Side-chain replacements in an antibody Fv against a PemK/MazF family toxin

The target is a type II toxin-antitoxin system toxin of the PemK/MazF family, from the Patescibacteria group, and the sequence may cover just one domain. Every structure described here, and every gain, loss or tie in binding, is a computed estimate rather than a measurement.

Target sequence: MKTAQEIGQLFVNWTKKKLRHHLKEDIILKNEIAELFYREGQIWWTALGKNIGFEMDGKKEEFHRPVLILKKYNEHMCFVLPLTTQVKDQKVWYQVGVSGSDKKRAVNITQGRAISTRRLLRKDSVVEQEELQNVKDAFVKQFI

Starting design: VH: EVQLVESGGGLVQPGGSLRLSCAASGFTLSSNHMSWVRQAPGKGLEWVSLIDIDGYTYYADSVKGRFIISRDNSKNTLYLQMNSLRAEDTAVYYCAREPNTGNMDVWGQGTTVTVSS VL: DIQLTQSPSFLSASVGDRVTITCRASQGINNMLAWYQQKPGKAPKLLIYGASKLQSGVPSRFSGSGSGTEFKLTISSLQPEDFATYYCQQYYSDPSSTFGQGTRLEIK

A model of the two together, with the target as the first chain:
Amino acid sequence: MKTAQEIGQLFVNWTKKKLRHHLKEDIILKNEIAELFYREGQIWWTALGKNIGFEMDGKKEEFHRPVLILKKYNEHMCFVLPLTTQVKDQKVWYQVGVSGSDKKRAVNITQGRAISTRRLLRKDSVVEQEELQNVKDAFVKQFI
Amino acid sequence: EVQLVESGGGLVQPGGSLRLSCAASGFTLSSNHMSWVRQAPGKGLEWVSLIDIDGYTYYADSVKGRFIISRDNSKNTLYLQMNSLRAEDTAVYYCAREPNTGNMDVWGQGTTVTVSS
Amino acid sequence: DIQLTQSPSFLSASVGDRVTITCRASQGINNMLAWYQQKPGKAPKLLIYGASKLQSGVPSRFSGSGSGTEFKLTISSLQPEDFATYYCQQYYSDPSSTFGQGTRLEIK
């Protein structure tokens, strides 16, 4: 169990990294790169950060977690569902197939979140269109 | 059922212009990512350009500023306007459909562009 | 820039042979690799995507494997219609992509 002091340090550490993501320091070079390209159905490693209570966090010192791109709004904003390796509540977790893999991944259909594309780090994998539609249907059904 | 047919290739002098067309049937072109890929004689495949489902356009460095990808939804047709043509643009040009995974699942038969004095 | 290098560049084989073609990426591309078959005068045809997923309608004698930087296309029992040029493609760097230089498979 982490102490309150240890938890407080995680928030401080995340705040420092949050500034880097806000400023796009990892992609600020003399030659500007074209706007970030991404597609619905891609799974991206993201800087999800340190959050509150039962909200899903990014893991380890970098606070990274894979998310599924459920909706692309534009080059700056998207709506995502976070992924986990641990499945405990089947009402919360939807199992989705990933292109080129026999194993399913678990997405949290109750913790959808609009995020800045500045949180997106690198591609992990892709959910094919039929599986993507199945996730969208499950997400919508959860919201009624 | 699903088909792509390119046209508009031909012989053109350096510095000239040419517009390629790609007619789609069996699916709605504007609901898909669409690419142009070229193949110089005796050489491999080279990606040229993409128009995504939102209408944003992207280009290989070798053609940026000279080529313009576009589409006409009422005709279900993709275009590649090629300007300031060079000898190294000589190739067979294919249009291709990209599923959301990013590979190319449907290809046209190609149209040949020859740039020569 | 992600380079793909195929080996061998040329392969001569007999009907019934098992053949393997390798594609190496200059950096990690996860499983975002596709294989295409192209016959003379024809457009490329998708065989495999996601490194190992067989495209609908492609014979099961074709298989793909690998992840990261090294990938293989295997034809388990070569048929007369399999003599063609084979290309790998990475789509990790979308919207751009790169193709390998090709492997020409000819009948012995």

Residues are numbered sequentially along each chain, not by an antibody scheme. The starting Fv sits across two stretches of the target. In the first, heavy Leu50, heavy Tyr58 and light Pro95 gather around target Phe37, while heavy Glu98 and light Asp94 pair with target Arg39. The second, from target Lys123 to Glu128, meets heavy CDR-H3, light CDR-L1 and CDR-L3, and light framework residue Tyr49. Each step is made on, and compared with, the best design so far, called the parent.

Step 1. The replacements are heavy Tyr56 to Lys and light Asp94 to Ser. The tyrosine only grazes target Glu75, while the aspartate forms salt bridges with target Arg39 and Lys123, hydrogen-bonds to Gln42 and rests against Phe37. Per the model, the pair probably lowers affinity sharply, and the parent stays. The variant has no reliable docked position. Losing a charge held between two basic residues is a plausible cause, though the new lysine may also contribute.

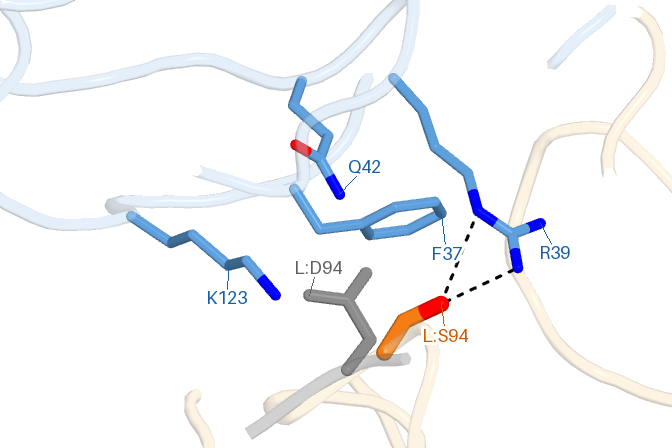
Light Asp94 to Ser near target Phe37, Arg39, Gln42 and Lys123, with the old side chain in gray, the new one in orange and target residues in blue. Dashes in these pictures mark polar contacts in a single prediction; the description keeps to bonds found in a majority of the models.

Step 2. Light Gly50 to Ala, at a position that skims target Ser99 and Gly100, is combined with light Asp94 to Glu, between target Arg39 and Lys123. In this model, the Fv appears better at binding, and both replacements carry forward. Light Ala50 lies against target Ser99, and light Glu94 keeps the aspartate's contacts while also packing against target Arg39. Heavy Asn100 now touches target Glu128, and the light Tyr91 backbone bonds to target Lys123. Slightly larger side chains may fill the interface better, but their contributions cannot be separated.

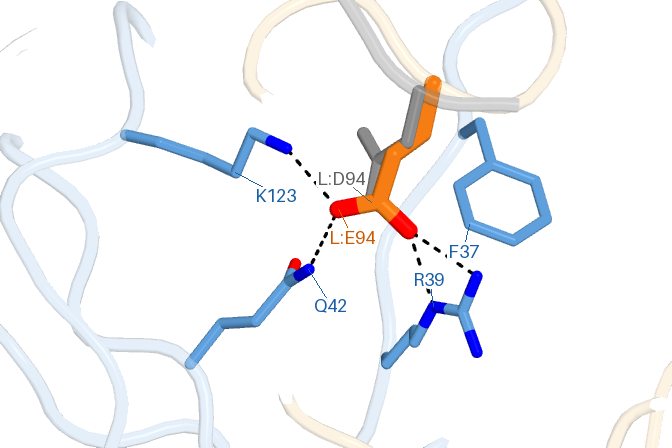
Light Asp94 to Glu, with target Phe37, Arg39, Gln42 and Lys123.

Step 3. Heavy Asp54 to Glu lengthens a CDR-H2 side chain that hardly reaches target Lys72. Against the parent, the variant ranks higher for predicted binding and takes its place. The glutamate packs against target Lys72, and heavy Asn100 recovers a starting hydrogen bond to the target Glu40 backbone. The extra reach seems to outweigh having the like charge of target Glu40 nearby.

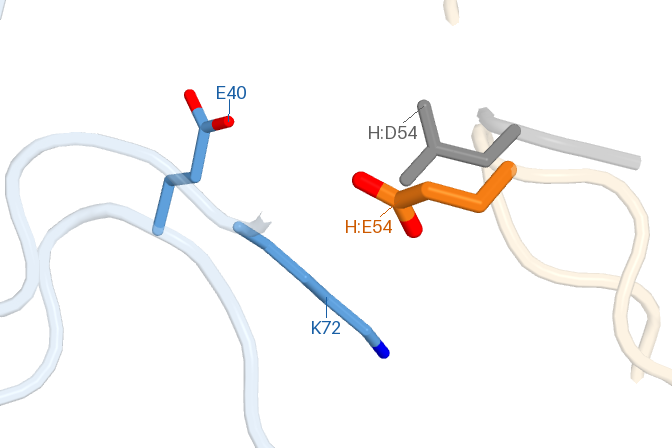
Heavy Asp54 to Glu, with target Glu40 and Lys72.

Step 4. Heavy His33 to Phe alters a CDR-H1 ring that lies against target Arg39. Following this replacement, the Fv is expected to bind much more weakly, so it is dropped. The model cannot place the variant with confidence. Phenylalanine is larger and lacks histidine's polar nitrogens, which may suit it poorly to the charged surroundings of the arginine.

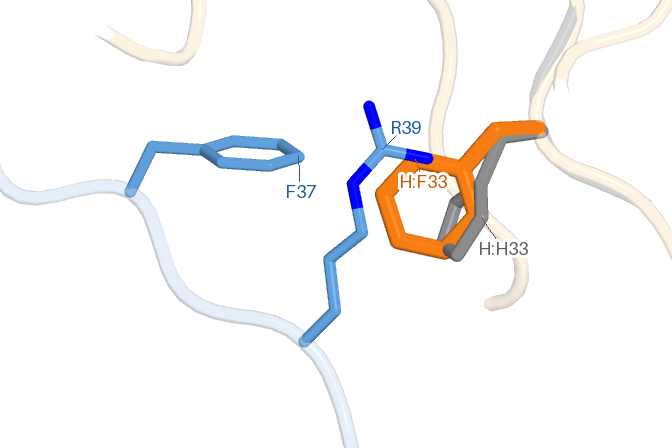
Heavy His33 to Phe, laid onto the parent's pose, with target Phe37 and Arg39.

Step 5. Heavy Gly102 to Pro changes a CDR-H3 residue in faint contact with target Arg39. The modelled result is likely a far poorer binder, and the parent remains. The proline packs on target Arg39, and heavy Asn100 touches target Gln129. However, heavy Asp52 and Glu54 lose their salt bridge and packing, respectively, with target Lys72, and heavy Asn100 loses its bond to target Glu40. Proline restricts the backbone and may reshape the loop enough to shift its neighbours.

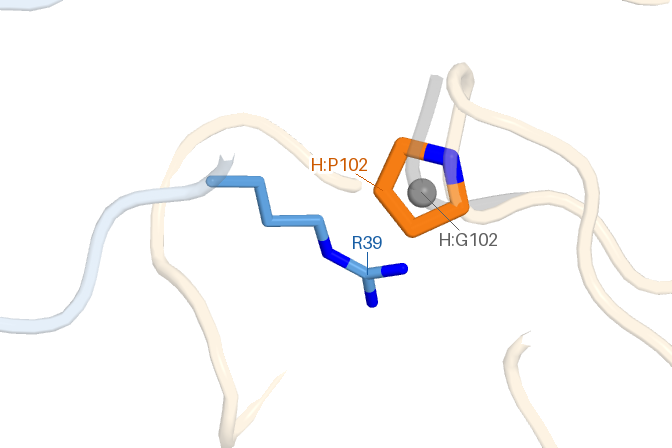
Heavy Gly102 to Pro, with target Arg39.

Step 6. Heavy Leu50 to Asn puts an amide where leucine lies against target Phe37. The predicted outcome is a large loss of affinity, and the leucine stays. The asparagine hydrogen-bonds to target Arg39, heavy Tyr56 engages target Lys72 and Tyr73, and heavy Asn100 touches target Gln129. Meanwhile, heavy Glu54, Asn100 and Thr101 lose contacts with target Lys72, Glu40 and Val126, respectively. The new polar bonds apparently cannot make up for the greasy surface withdrawn from target Phe37.

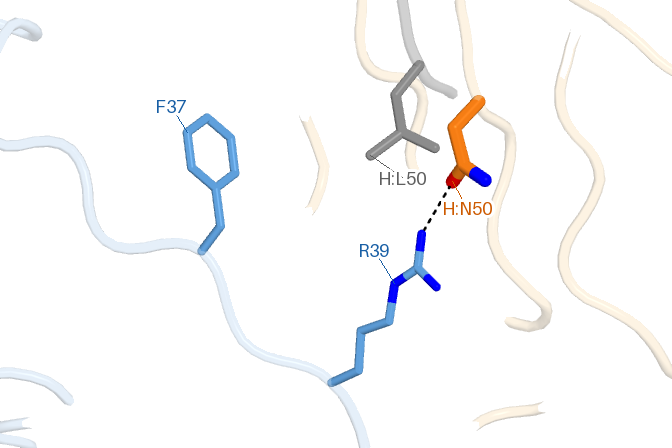
Heavy Leu50 to Asn, with target Phe37 and Arg39.

Step 7. Heavy Asn100 to Arg comes with light Asn31 to Glu. The heavy asparagine hydrogen-bonds to the backbone of target Glu40 and Val127 and touches Glu128; the light one bonds to the backbone of target Ser99. The model suggests that the pair probably cuts affinity steeply, and neither is kept. No dependable pose emerges. Both replacements trade a short amide for a longer, charged group, so either could upset a closely spaced backbone bond.

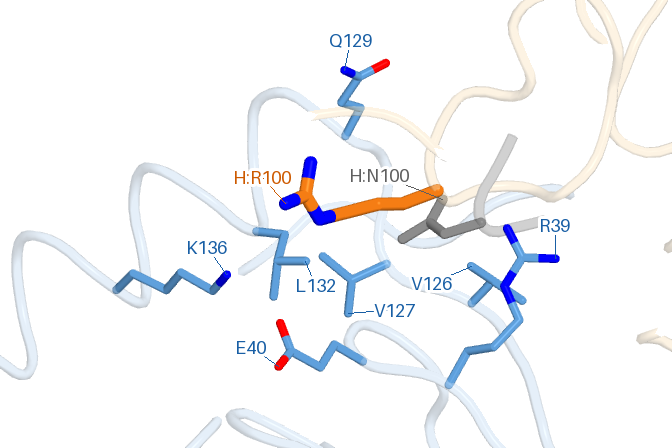
Heavy Asn100 to Arg, with target residues including Arg39, Glu40, Val127 and Gln129.

Step 8. Light Tyr49 to Asp replaces a framework residue that both lies along and hydrogen-bonds to target Glu128. In the model, this appears to leave the Fv much worse at binding, and the parent holds. The aspartate just brushes target Ser99, and heavy Thr101 also loses contact with target Glu128. A short acid probably cannot span the gap, and its charge is a poor match for glutamate.

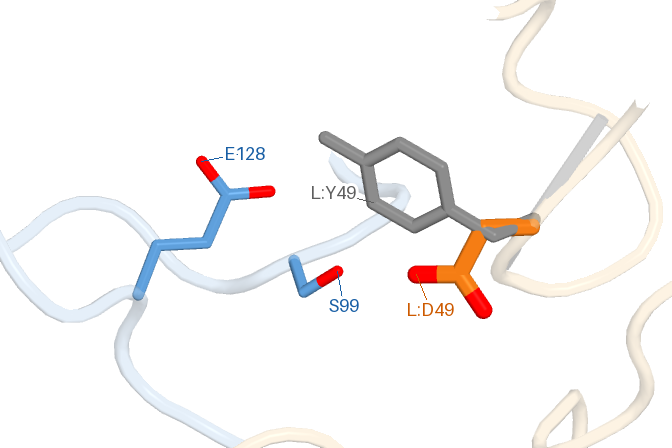
Light Tyr49 to Asp, with target Ser99 and Glu128.

Step 9. The replacements are heavy Tyr56 to Ile and light Tyr92 to Trp. In this parent, the first tyrosine rests on target Asn74, and the second packs on target Lys123 and bonds to it through its backbone. Benchmarked against the parent, the variant ranks far lower for predicted binding and is set aside. The isoleucine meets target Glu75, the tryptophan keeps both lysine contacts, and light Met32 reaches target Val126. Bonds from heavy Asn100 to target Glu40 and from light Tyr91 to target Lys123 disappear, suggesting a shifted fit that either replacement could cause.

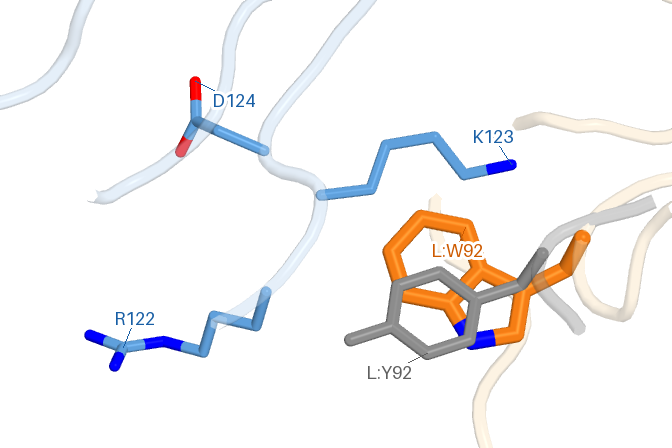
Light Tyr92 to Trp, with target Arg122, Lys123 and Asp124.

Step 10. Light Tyr91 to Thr changes a residue that bonds to target Lys123 through its backbone. After this replacement, the Fv is predicted to bind far more weakly, so the tyrosine stays. The backbone bond survives, but heavy Thr101 comes away from target Glu128. Direct contacts explain little here; the ring may support CDR-H3 from within the Fv.

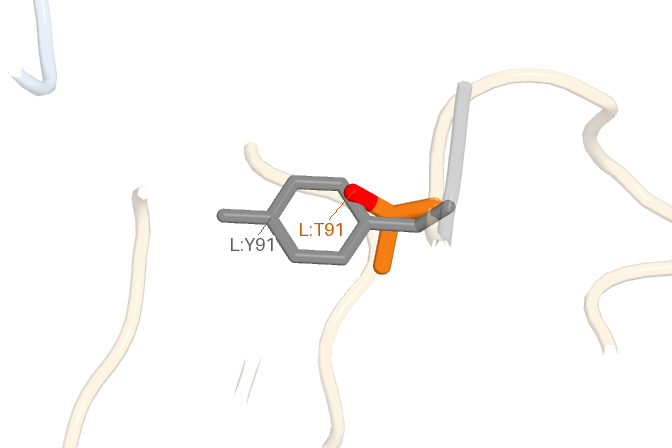
Light Tyr91 to Thr, with no target residue near enough to be drawn.

Step 11. Heavy Asn100 to Gln adds one methylene to the amide that bonds to the backbone of target Glu40 and Val127. The computed result is likely a much poorer binder, and it is not carried forward. The variant finds no convincing position on the target. Because the chemical group is unchanged, length is the probable problem: backbone partners have little freedom to move aside.

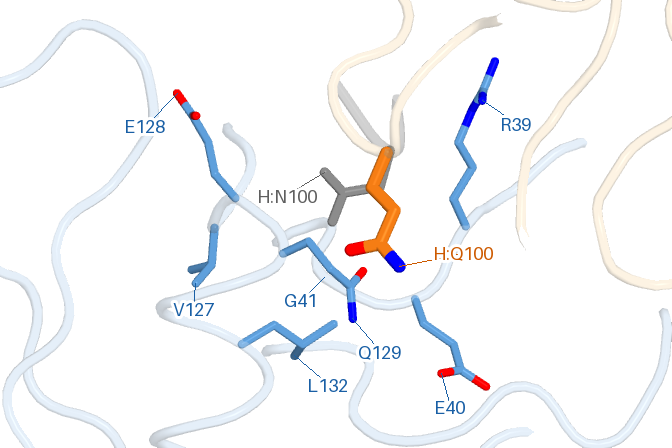
Heavy Asn100 to Gln, laid onto the parent's pose, with target residues including Glu40, Gly41, Val127 and Glu128.

Step 12. Heavy Leu50 to Tyr, at the contact with target Phe37, is paired with light Tyr91 to Arg, whose backbone bonds to target Lys123. The prediction is a large loss of affinity, leaving the parent in place. The docking is too uncertain to yield contacts. Tyrosine may crowd the phenylalanine, and arginine may substitute badly for a supporting ring, but neither is tested alone.

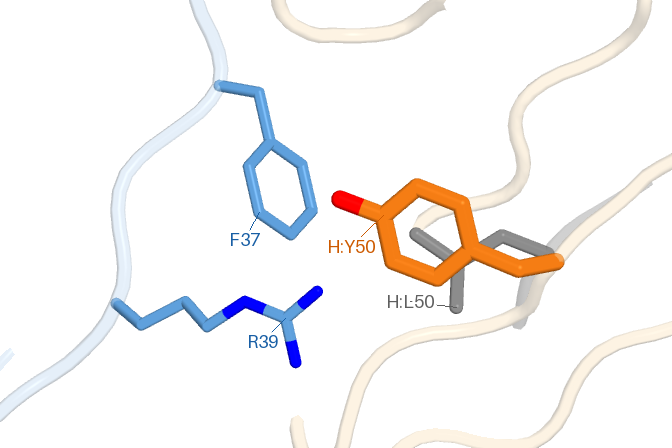
Heavy Leu50 to Tyr, laid onto the parent's pose, with target Phe37 and Arg39.

Step 13. Light Ser93 to Lys changes a CDR-L3 residue with no lasting target contact. Per the model, this probably boosts affinity, and the variant becomes the parent. The lysine makes no lasting contact either, so the interface does not explain the gain. An effect on loop shape or overall charge is possible.

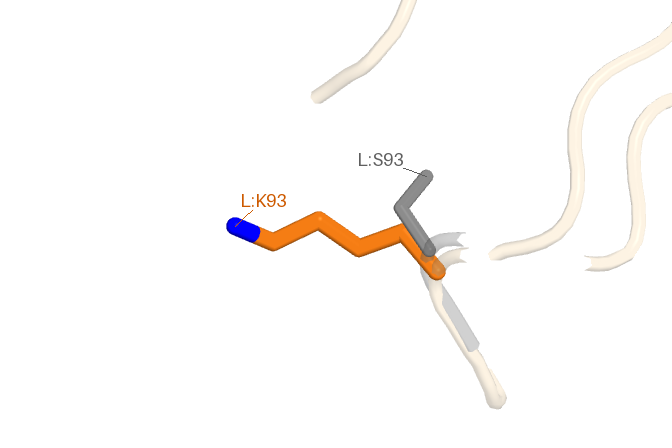
Light Ser93 to Lys, with no target residue in drawing range.

Step 14. Heavy Pro99 to Asp replaces a CDR-H3 residue that, in this parent, only grazes target Arg39. In this model, the Fv appears worse at binding, and the proline is retained. The aspartate bonds to target Arg39 through its backbone, without a salt bridge, and heavy Asn100 touches target Gln129. Losing the proline's stiffness may cost more than these contacts return.

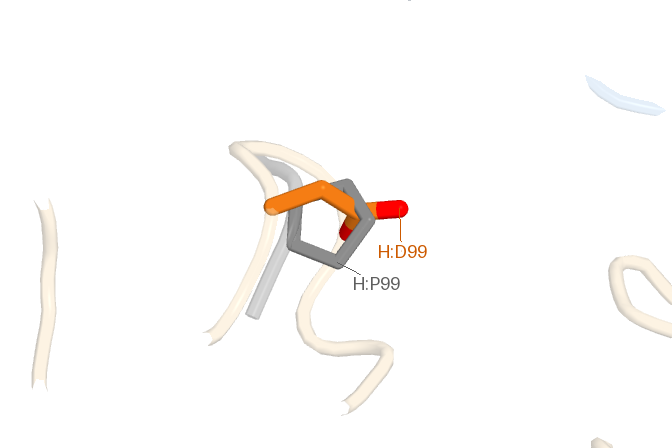
Heavy Pro99 to Asp, with no target residue close enough to show.

Step 15. Heavy Glu54 to Asp shortens the side chain resting on target Lys72, and heavy Asn100 to Ser shortens the one bridging the backbone of target Glu40 and Val127. Compared with the parent, the variant ranks far lower for predicted binding and is discarded. The aspartate leaves the lysine but remains near acidic target Glu40. The serine bonds to target Val127 and Gln129 but misses Glu40, while light Met32 picks up target Val126. Step 3 suggests the aspartate accounts for some of the loss, and the broken bridge may add to it.

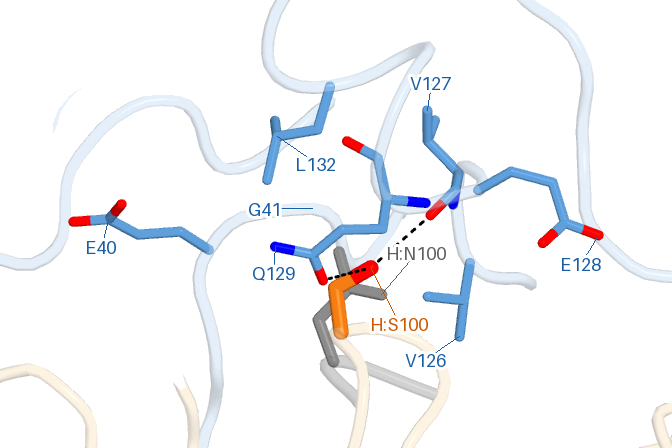
Heavy Asn100 to Ser, with target residues including Glu40, Val127, Glu128 and Gln129.

Step 16. Heavy Tyr58 to Phe removes a hydroxyl from a ring lying against target Phe37, and light Tyr49 to Asn replaces the ring that packs and bonds with target Glu128. With both replacements, the Fv is expected to bind more weakly, and the parent stands. The phenylalanine keeps its packing, but the asparagine scarcely reaches target Ser99 and Glu128, and heavy Tyr56 leaves target Asn74. As in step 8, a weaker hold on target Glu128 is a likely cause, although the two replacements are not separated.

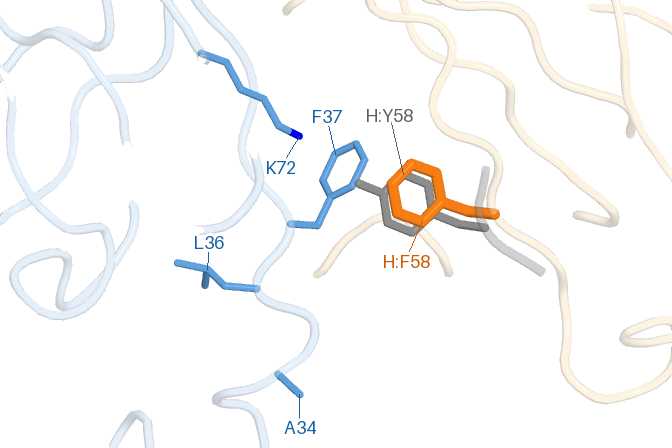
Heavy Tyr58 to Phe, with target Ala34, Leu36, Phe37 and Lys72.

The best design overall comes from step 13 and carries heavy Asp54 to Glu, light Gly50 to Ala, light Ser93 to Lys and light Asp94 to Glu. Its predicted binding is far better than that of the starting design, and its interface is modelled with confidence.

Final design: VH: EVQLVESGGGLVQPGGSLRLSCAASGFTLSSNHMSWVRQAPGKGLEWVSLIDIEGYTYYADSVKGRFIISRDNSKNTLYLQMNSLRAEDTAVYYCAREPNTGNMDVWGQGTTVTVSS VL: DIQLTQSPSFLSASVGDRVTITCRASQGINNMLAWYQQKPGKAPKLLIYAASKLQSGVPSRFSGSGSGTEFKLTISSLQPEDFATYYCQQYYKEPSSTFGQGTRLEIK

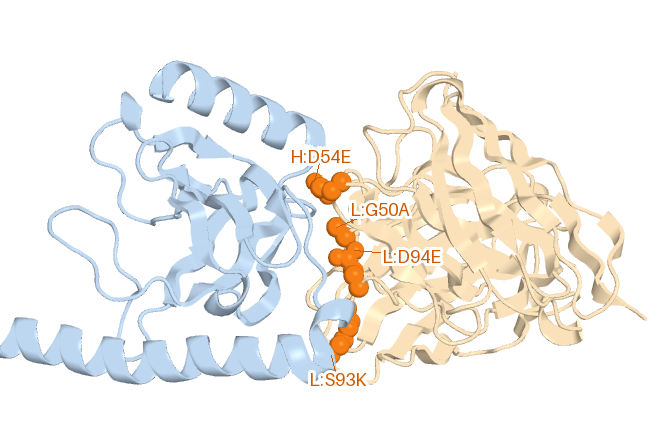
The whole final complex, with the target in pale blue, the Fv in pale orange and the side chains that differ from the start as orange spheres.

The predictions favor nonpolar cover for target Phe37, supplied by heavy Leu50, heavy Tyr58 and light Pro95, and acidic partners for the target's basic residues. Light Glu94 spans target Arg39 and Lys123, heavy Glu98 pairs with target Arg39 alongside heavy His33, and heavy Asp52 and the longer Glu54 meet target Lys72. The backbone of target Glu40 and Val127 is best served by asparagine at heavy 100, and target Glu128 by tyrosine at light 49. The predictions also favor keeping heavy Pro99, heavy Gly102 and light Tyr91, probably for loop shape, along with light Ala50, which is never tested alone, and light Lys93.

They argue against a small polar residue at heavy 50, phenylalanine at heavy 33, a change of length at heavy 100, and small residues at light 49 or 91. A new hydrogen bond is not enough to expect a gain if established contacts are lost in making it.